Side-chain changes in a minibinder against a RelE/ParE family toxin

The target was a type II toxin-antitoxin system RelE/ParE family toxin from Campylobacterales.

Target sequence: MFDVQTLNEQVDNQIKELPVSLRAKFLSNMELLAEFGNKLGEPYVSAFGDGLFELRAKGKEGIARGFFTFQKDKIVIIFHCFIKKSQKTPRNELQKARKILSQIKGGK

Starting binder sequence: MTKEEFLKKAKELGKKQKEAKAKGENYENTDEYKITKSELVFDNVEGTILAEEHKKNPKGKAVTIEGVKFSPLYVRMALILYKQSQ

Computed backbone of the complex, before any changes:
Amino acid sequence: MFDVQTLNEQVDNQIKELPVSLRAKFLSNMELLAEFGNKLGEPYVSAFGDGLFELRAKGKEGIARGFFTFQKDKIVIIFHCFIKKSQKTPRNELQKARKILSQIKGGK
Amino acid sequence: MTKEEFLKKAKELGKKQKEAKAKGENYENTDEYKITKSELVFDNVEGTILAEEHKKNPKGKAVTIEGVKFSPLYVRMALILYKQSQ
Repeated sequence: MFDVQTLNEQVDNQIKELPVSLRAKFLSNMELLAEFGNKLGEPYVSAFGDGLFELRAKGKEGIARGFFTFQKDKIVIIFHCFIKKSQKTPRNELQKARKILSQIKGGK
Repeated sequence: MTKEEFLKKAKELGKKQKEAKAKGENYENTDEYKITKSELVFDNVEGTILAEEHKKNPKGKAVTIEGVKFSPLYVRMALILYKQSQ
């Protein structure tokens, strides 16, 4: 249904380097995102406004988080992935994500 | 992992999925299924099986190997990671 992509090789490596259990869960949740798109909500997805969303997978090692945005033609771009133990998204990661998203929108 | 190891793991996964379905269970929601399937994508150094299937249909058809369905997402990820490992 939706075509879930990563922005570049850096993001591919961020996902590859997740702890094995979190990586498996994150990949499974990427499939849910491909199936349900914008209908996929909590606890899998949080909305941060202005087209910024976060895909999450929770496990023993913490929470794997992937910032993403929707584009035309049912495309989903995951453009930043990291792991953090806290449930709240860190401000520095959110600021980084908004900067990358601005570049995606401006650069097309 | 080798092609032989890949096929063996995929066959075992498919068998467990079929057995669970016969019991009315969803093996796909288990950690074992998710972890094994992820290994078939990320740890397949000779990931030529998924890469070869991707070359046949690069526009993202799902690939079924030994009864295990790999969505276009999994196939693309395997191909990308395989190319990085070369």

All structures and binding outcomes described here were predicted by computation, and none was measured.

The first design made the substitutions K34L+K37P in helix 2 of the starting binder, which served as the initial reference. K34 had packed against target A24 and S28, while K37 had only grazed target E31. The pair was predicted to be severely damaging, and the binder could no longer be placed reliably on the target. Proline may have disrupted the helix, but its effect could not be separated from the loss of K34.

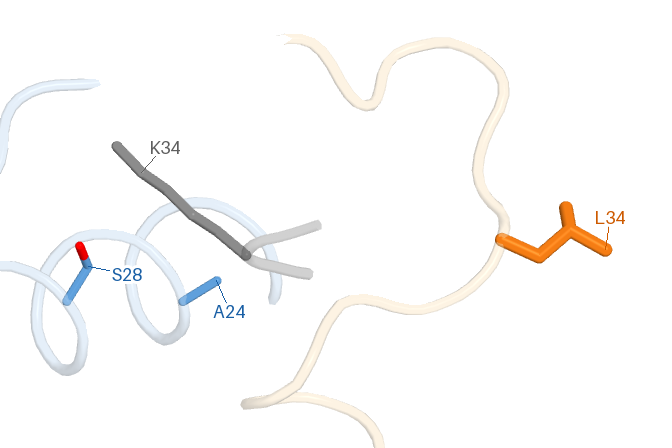
K34L is overlaid on the reference pose near target A24 and S28, with the old side chain gray, the new one orange and target residues blue. Here and below, any dashes link polar atoms that lie close in one sampled model; only those that persist from model to model count as bonds in the text.

I35P+D43E also changed helix 2, where I35 had rested on target S21 and A24, and D43 had formed a salt bridge with target R23. This design was predicted to be damaging. P35 kept both contacts and binder K34 gained a hydrogen bond to target S28, but E43 hardly reached R23. Either helix strain from proline or the weakened charge pairing could have been responsible.

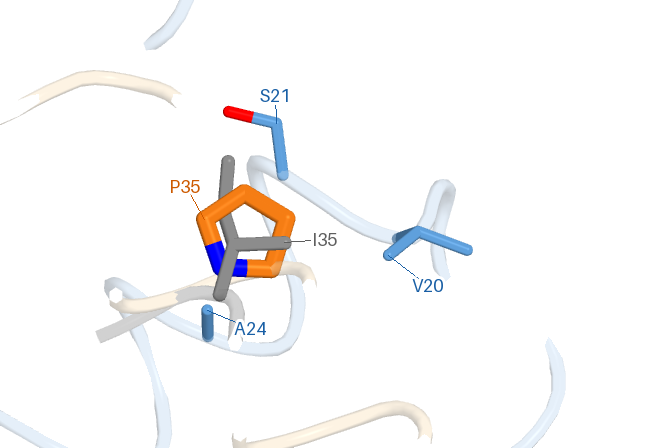
I35P is shown with target V20, S21 and A24.

L73K replaced a helix 4 leucine that had packed against target V4, M30 and E31. The prediction was heavily damaging, with no dependable bound arrangement. Although lysine might in principle have paired with E31, the position probably needed a nonpolar group against V4 and M30, where burying a charge would be costly.

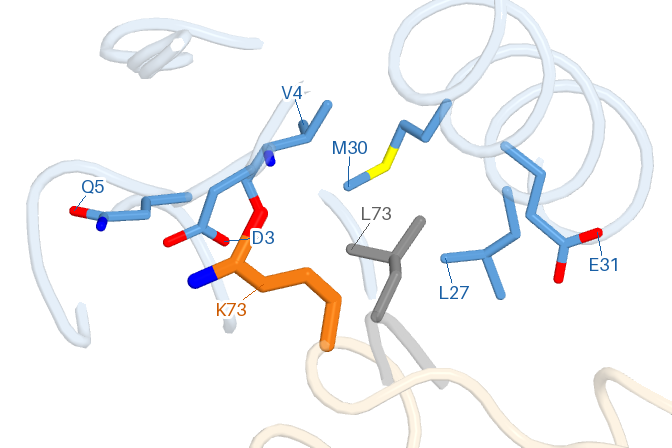
L73K is shown with target D3, V4, Q5, L27, M30 and E31.

S38D altered a helix 2 serine that had hydrogen-bonded to target R23 and touched target A24. It was predicted to be advantageous, and this design became the reference. D38 packed against both residues and formed a salt bridge with R23, while binder D43 lost its own bridge to that arginine. The charge pairing had therefore moved, which suggested that position 38 was the better place from which to engage R23.

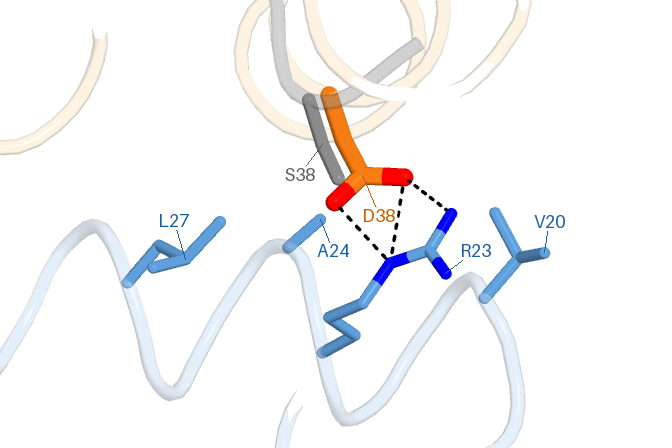
S38D is shown with target V20, R23, A24 and L27.

In helix 4, Y74D exchanged a tyrosine that had lain against target L27 and E31. The substitution was predicted to be damaging. D74 gave up that packing and brought a negative charge close to E31, a likely source of repulsion. Binder K37 gained a salt bridge with E31, but binder S71 lost its hydrogen bond to the same residue, and binder D31 lost its salt bridge with target K25.

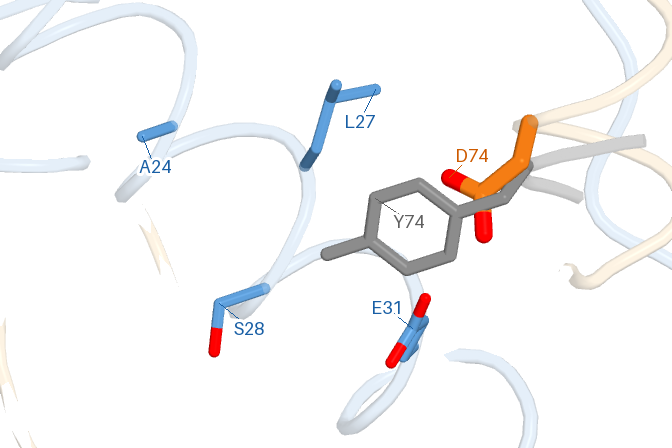
Y74D is shown with target A24, L27, S28 and E31.

Y74L replaced the same tyrosine, next to target L27 and E31, with leucine. This was predicted to be tolerated, with no clear gain, so the reference kept Y74. L74 preserved both packing contacts. Binder K37 again gained its bridge to target E31 and binder D31 again lost its bridge to target K25, so those shifts alone were unlikely to explain the aspartate result. Position 74 appeared to need nonpolar bulk, though not necessarily a ring.

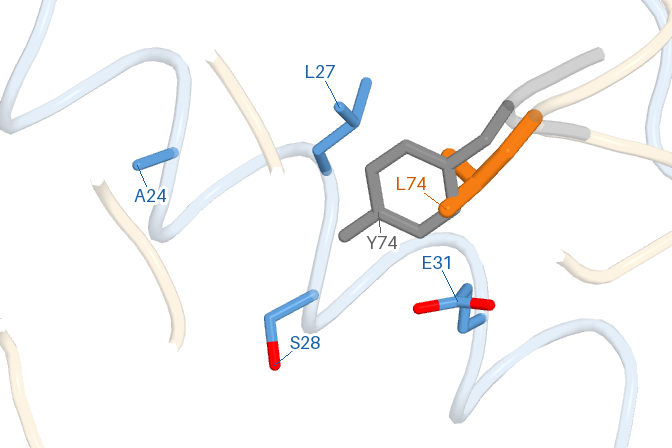
Y74L is shown with target A24, L27, S28 and E31.

D38E lengthened the binder aspartate that had packed against target R23 and A24 and paired with the arginine's charge. It was predicted to be damaging. E38 retained the salt bridge and the A24 contact but no longer packed against R23. Since the charge was unchanged, the shorter aspartate probably owed its advantage to a closer fit.

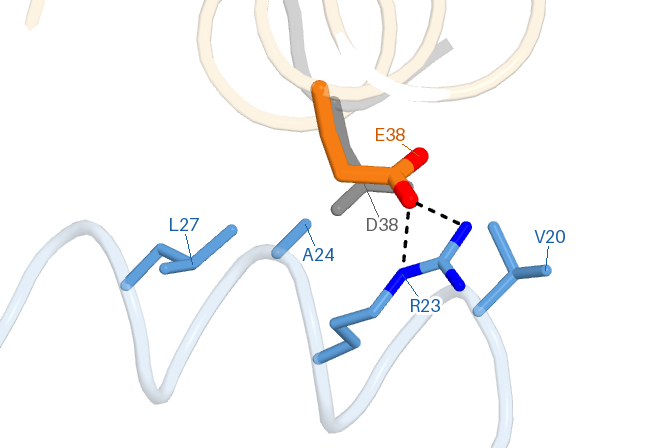
D38E is shown with target V20, R23, A24 and L27.

K34Y+R76Q changed helices 2 and 4 together. In the reference, K34 had touched target S28, and R76 had only brushed target V4 and Q5. The combination was predicted to be strongly damaging, and no trustworthy complex emerged. Those modest contacts did not explain so large a loss. The tyrosine may have crowded the interface, or the arginine's charge may have mattered, but neither substitution was tried alone.

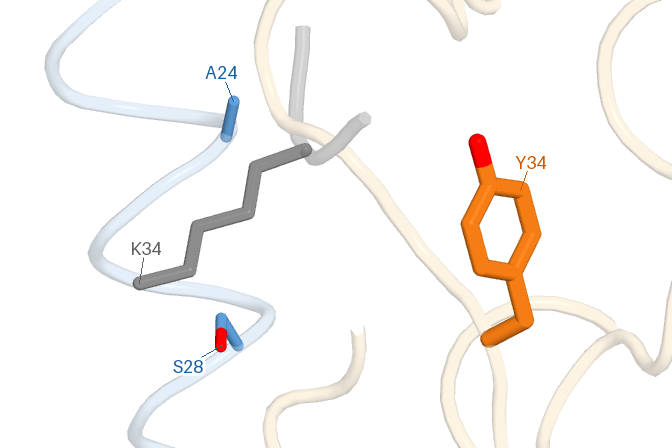
K34Y is overlaid on the reference pose near target A24 and S28.

F42E replaced the helix 2 phenylalanine that had nestled against target K16, R23 and L27. The predicted effect was severely damaging, and the binder's placement became uncertain. An acid might seem a natural partner for lysine and arginine, but both have long hydrocarbon stems. Together with L27, these probably offered a nonpolar surface better suited to a ring.

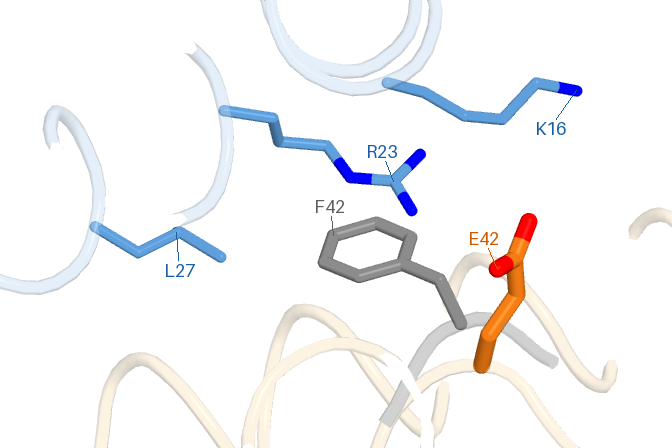
F42E is shown with target K16, R23 and L27.

F42Q put a neutral amide in place of the same ring beside target K16, R23 and L27. It too was predicted to be highly damaging. Q42 still touched R23 but lost K16 and L27. Because an uncharged polar residue also fared badly, lost hydrophobic packing was a likelier common cause than negative charge alone.

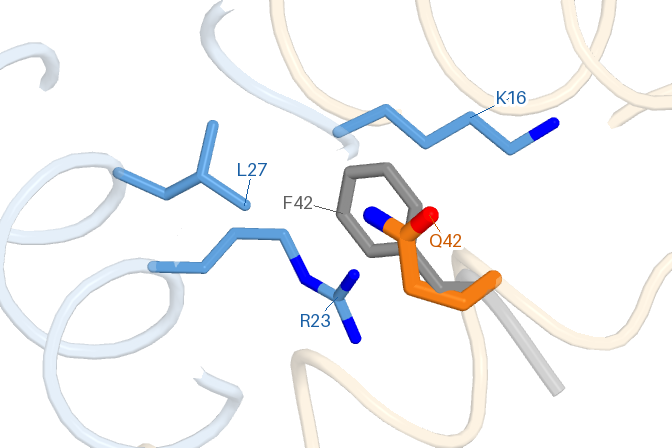
F42Q is shown with target K16, R23 and L27.

L73I exchanged the binder leucine, which in the current reference contacted target M30 and E31, for its isomer. The design was predicted to be advantageous and became the reference, carrying S38D+L73I. I73 kept both contacts and also reached target V4, as leucine had in the starting binder. Branching nearer the backbone may have suited the shape of this patch while keeping the side chain nonpolar.

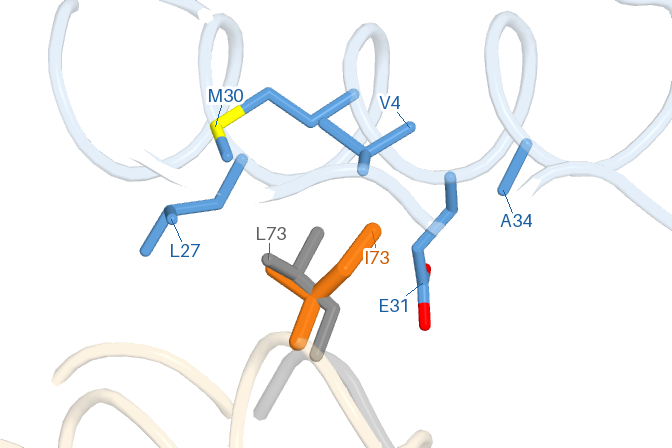
L73I is shown with target V4, L27, M30, E31 and A34.

D38E+F42D altered neighboring turns of helix 2. D38 had bridged to target R23 and packed against it and A24, while F42 had covered target K16, R23 and L27. The pair was predicted to be very damaging, leaving no reliable model of the contacts. This agreed with the earlier costs of lengthening residue 38 and making residue 42 polar, although the share due to F42D was not isolated.

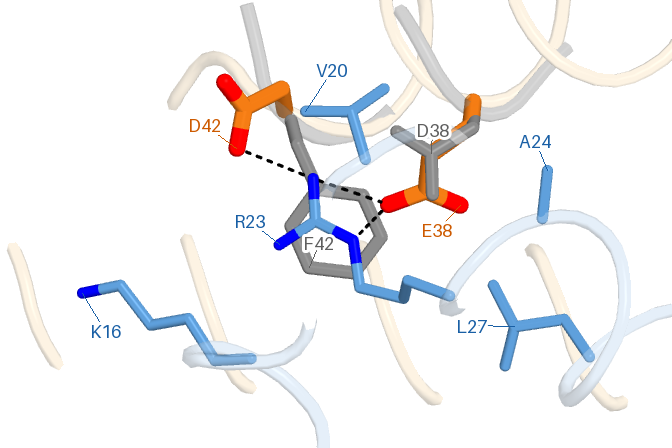
D38E+F42D is shown with target K16, V20, R23, A24 and L27.

A10V+H54L changed binder helices 1 and 3, at positions that had made no consistent contact with the target. The pair was predicted to be advantageous, and both substitutions joined S38D+L73I in the reference. Neither V10 nor L54 made steady contact either, so the interface offered no direct explanation. More hydrophobic side chains might have improved the binder's own packing, but neither could be credited individually.

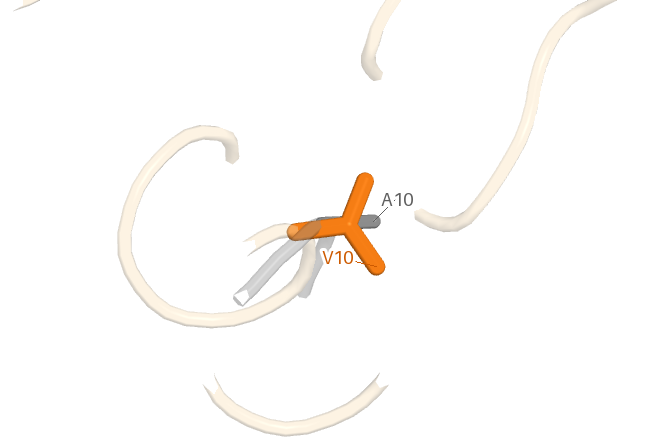
A10V is shown, with no target residue near enough to be drawn.

I73L restored leucine where the binder's isoleucine now lay against target M30 and E31. In this background it was predicted to be strongly damaging. L73 touched the same residues, yet binder D38 lost its packing against target R23 and binder Q84 lost a hydrogen bond to target E9. The shape of residue 73 may thus have influenced how the whole binder was seated.

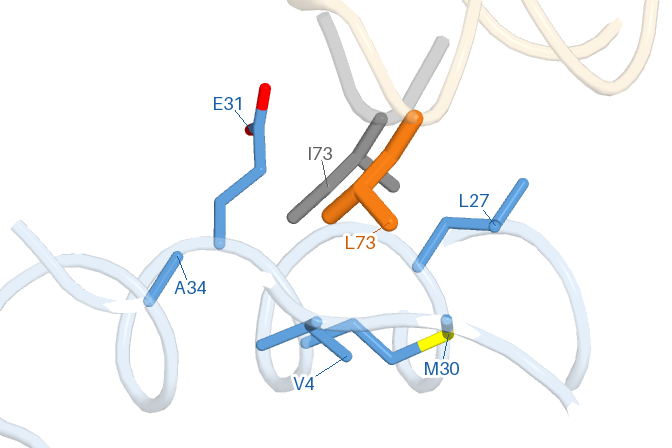
I73L is shown with target V4, L27, M30, E31 and A34.

Y74P substituted proline for the helix 4 tyrosine that had packed against target L27 and E31. The prediction was severely damaging. P74 retained only L27. Elsewhere, binder I73 lost contact with target E31, binder D38 stopped packing against target R23, and binder Q84 lost a hydrogen bond to target N13. Proline's smaller surface and constrained backbone probably disturbed the fit well beyond its own position.

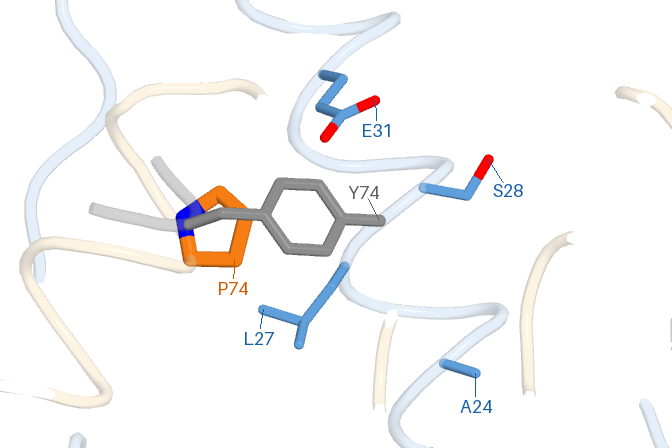
Y74P is shown with target A24, L27, S28 and E31.

D31Q replaced the helix 2 aspartate that had formed a salt bridge with target K25. It was predicted to be damaging. Q31 lay against K25 and made a hydrogen bond to target S21, but these neutral contacts apparently did not make up for the charge pair.

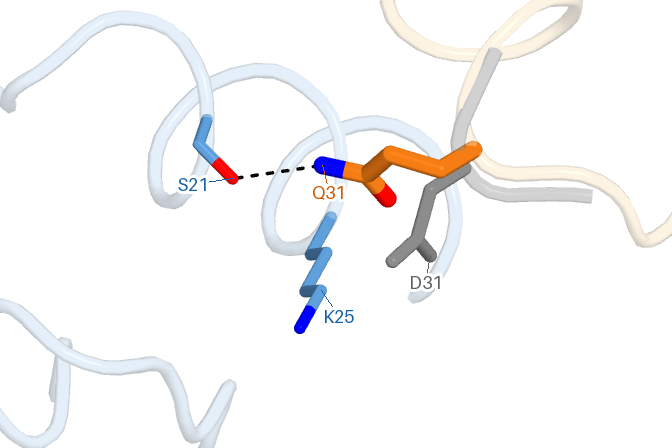
D31Q is shown with target S21 and K25.

N29E+I73L combined a loop substitution with one in helix 4. Binder N29 had made no lasting target contact, whereas I73 had packed against target M30 and E31. The design was predicted to be heavily damaging. E29 found no steady partner and L73 kept both contacts, while binder Q84 lost its hydrogen bond to target N13. I73L alone had already produced a large loss, so it was the likely cause, and N29E did not rescue it.

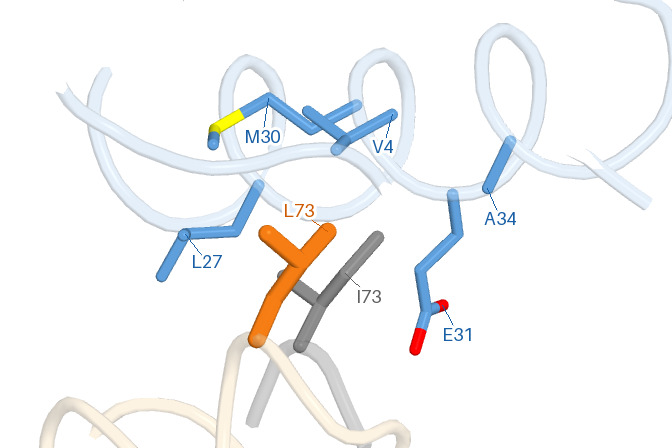
I73L is shown with target V4, L27, M30, E31 and A34.

The best design overall carried A10V+S38D+H54L+L73I. Together these substitutions were predicted to be highly advantageous relative to the starting binder, and the interface was modelled with confidence.

Final binder sequence: MTKEEFLKKVKELGKKQKEAKAKGENYENTDEYKITKDELVFDNVEGTILAEELKKNPKGKAVTIEGVKFSPIYVRMALILYKQSQ

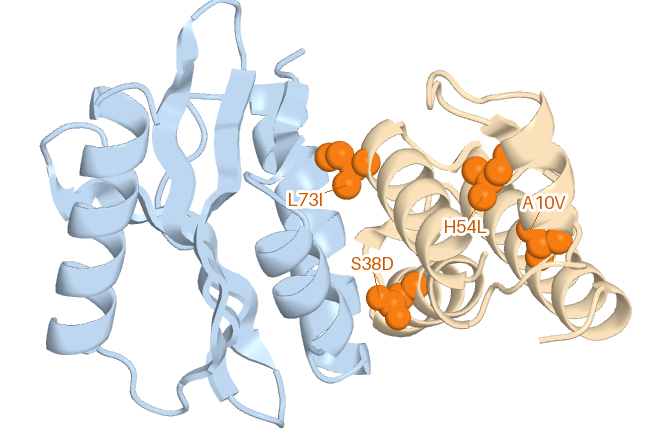
The whole final complex is shown with the target pale blue, the binder pale orange and the side chains that differ from the start as orange spheres.

Against this target, the predictions favored nonpolar packing from binder helices 2 and 4, supported by well-placed charges. In helix 2, they favored phenylalanine at 42 against target K16, R23 and L27, a short acid at 38 against target R23, and an acid at 31 facing target K25. In helix 4, they preferred isoleucine at 73 against target M30 and E31, and accepted tyrosine or leucine at 74 against target L27 and E31. Away from the interface, binder V10 and L54 were favored as a pair.

Other modelled contacts completed the interface, although their individual worth was not tested. Binder K34 and I35 touched target S28 and S21, and binder M77, I80 and L81 packed against target I15, D12 and K16, respectively. Binder S71 hydrogen-bonded to target E31, binder R76 paired with target D3, and binder Q84 hydrogen-bonded to target E9 and N13.

The predictions disfavored polar residues at binder position 42, lysine at 73, aspartate at 74, glutamine at 31, and every design that put proline into an interface helix. Even glutamate for aspartate at 38 and leucine for isoleucine at 73 were costly, so the favored side chains matched the target in length and branching as well as in charge and polarity.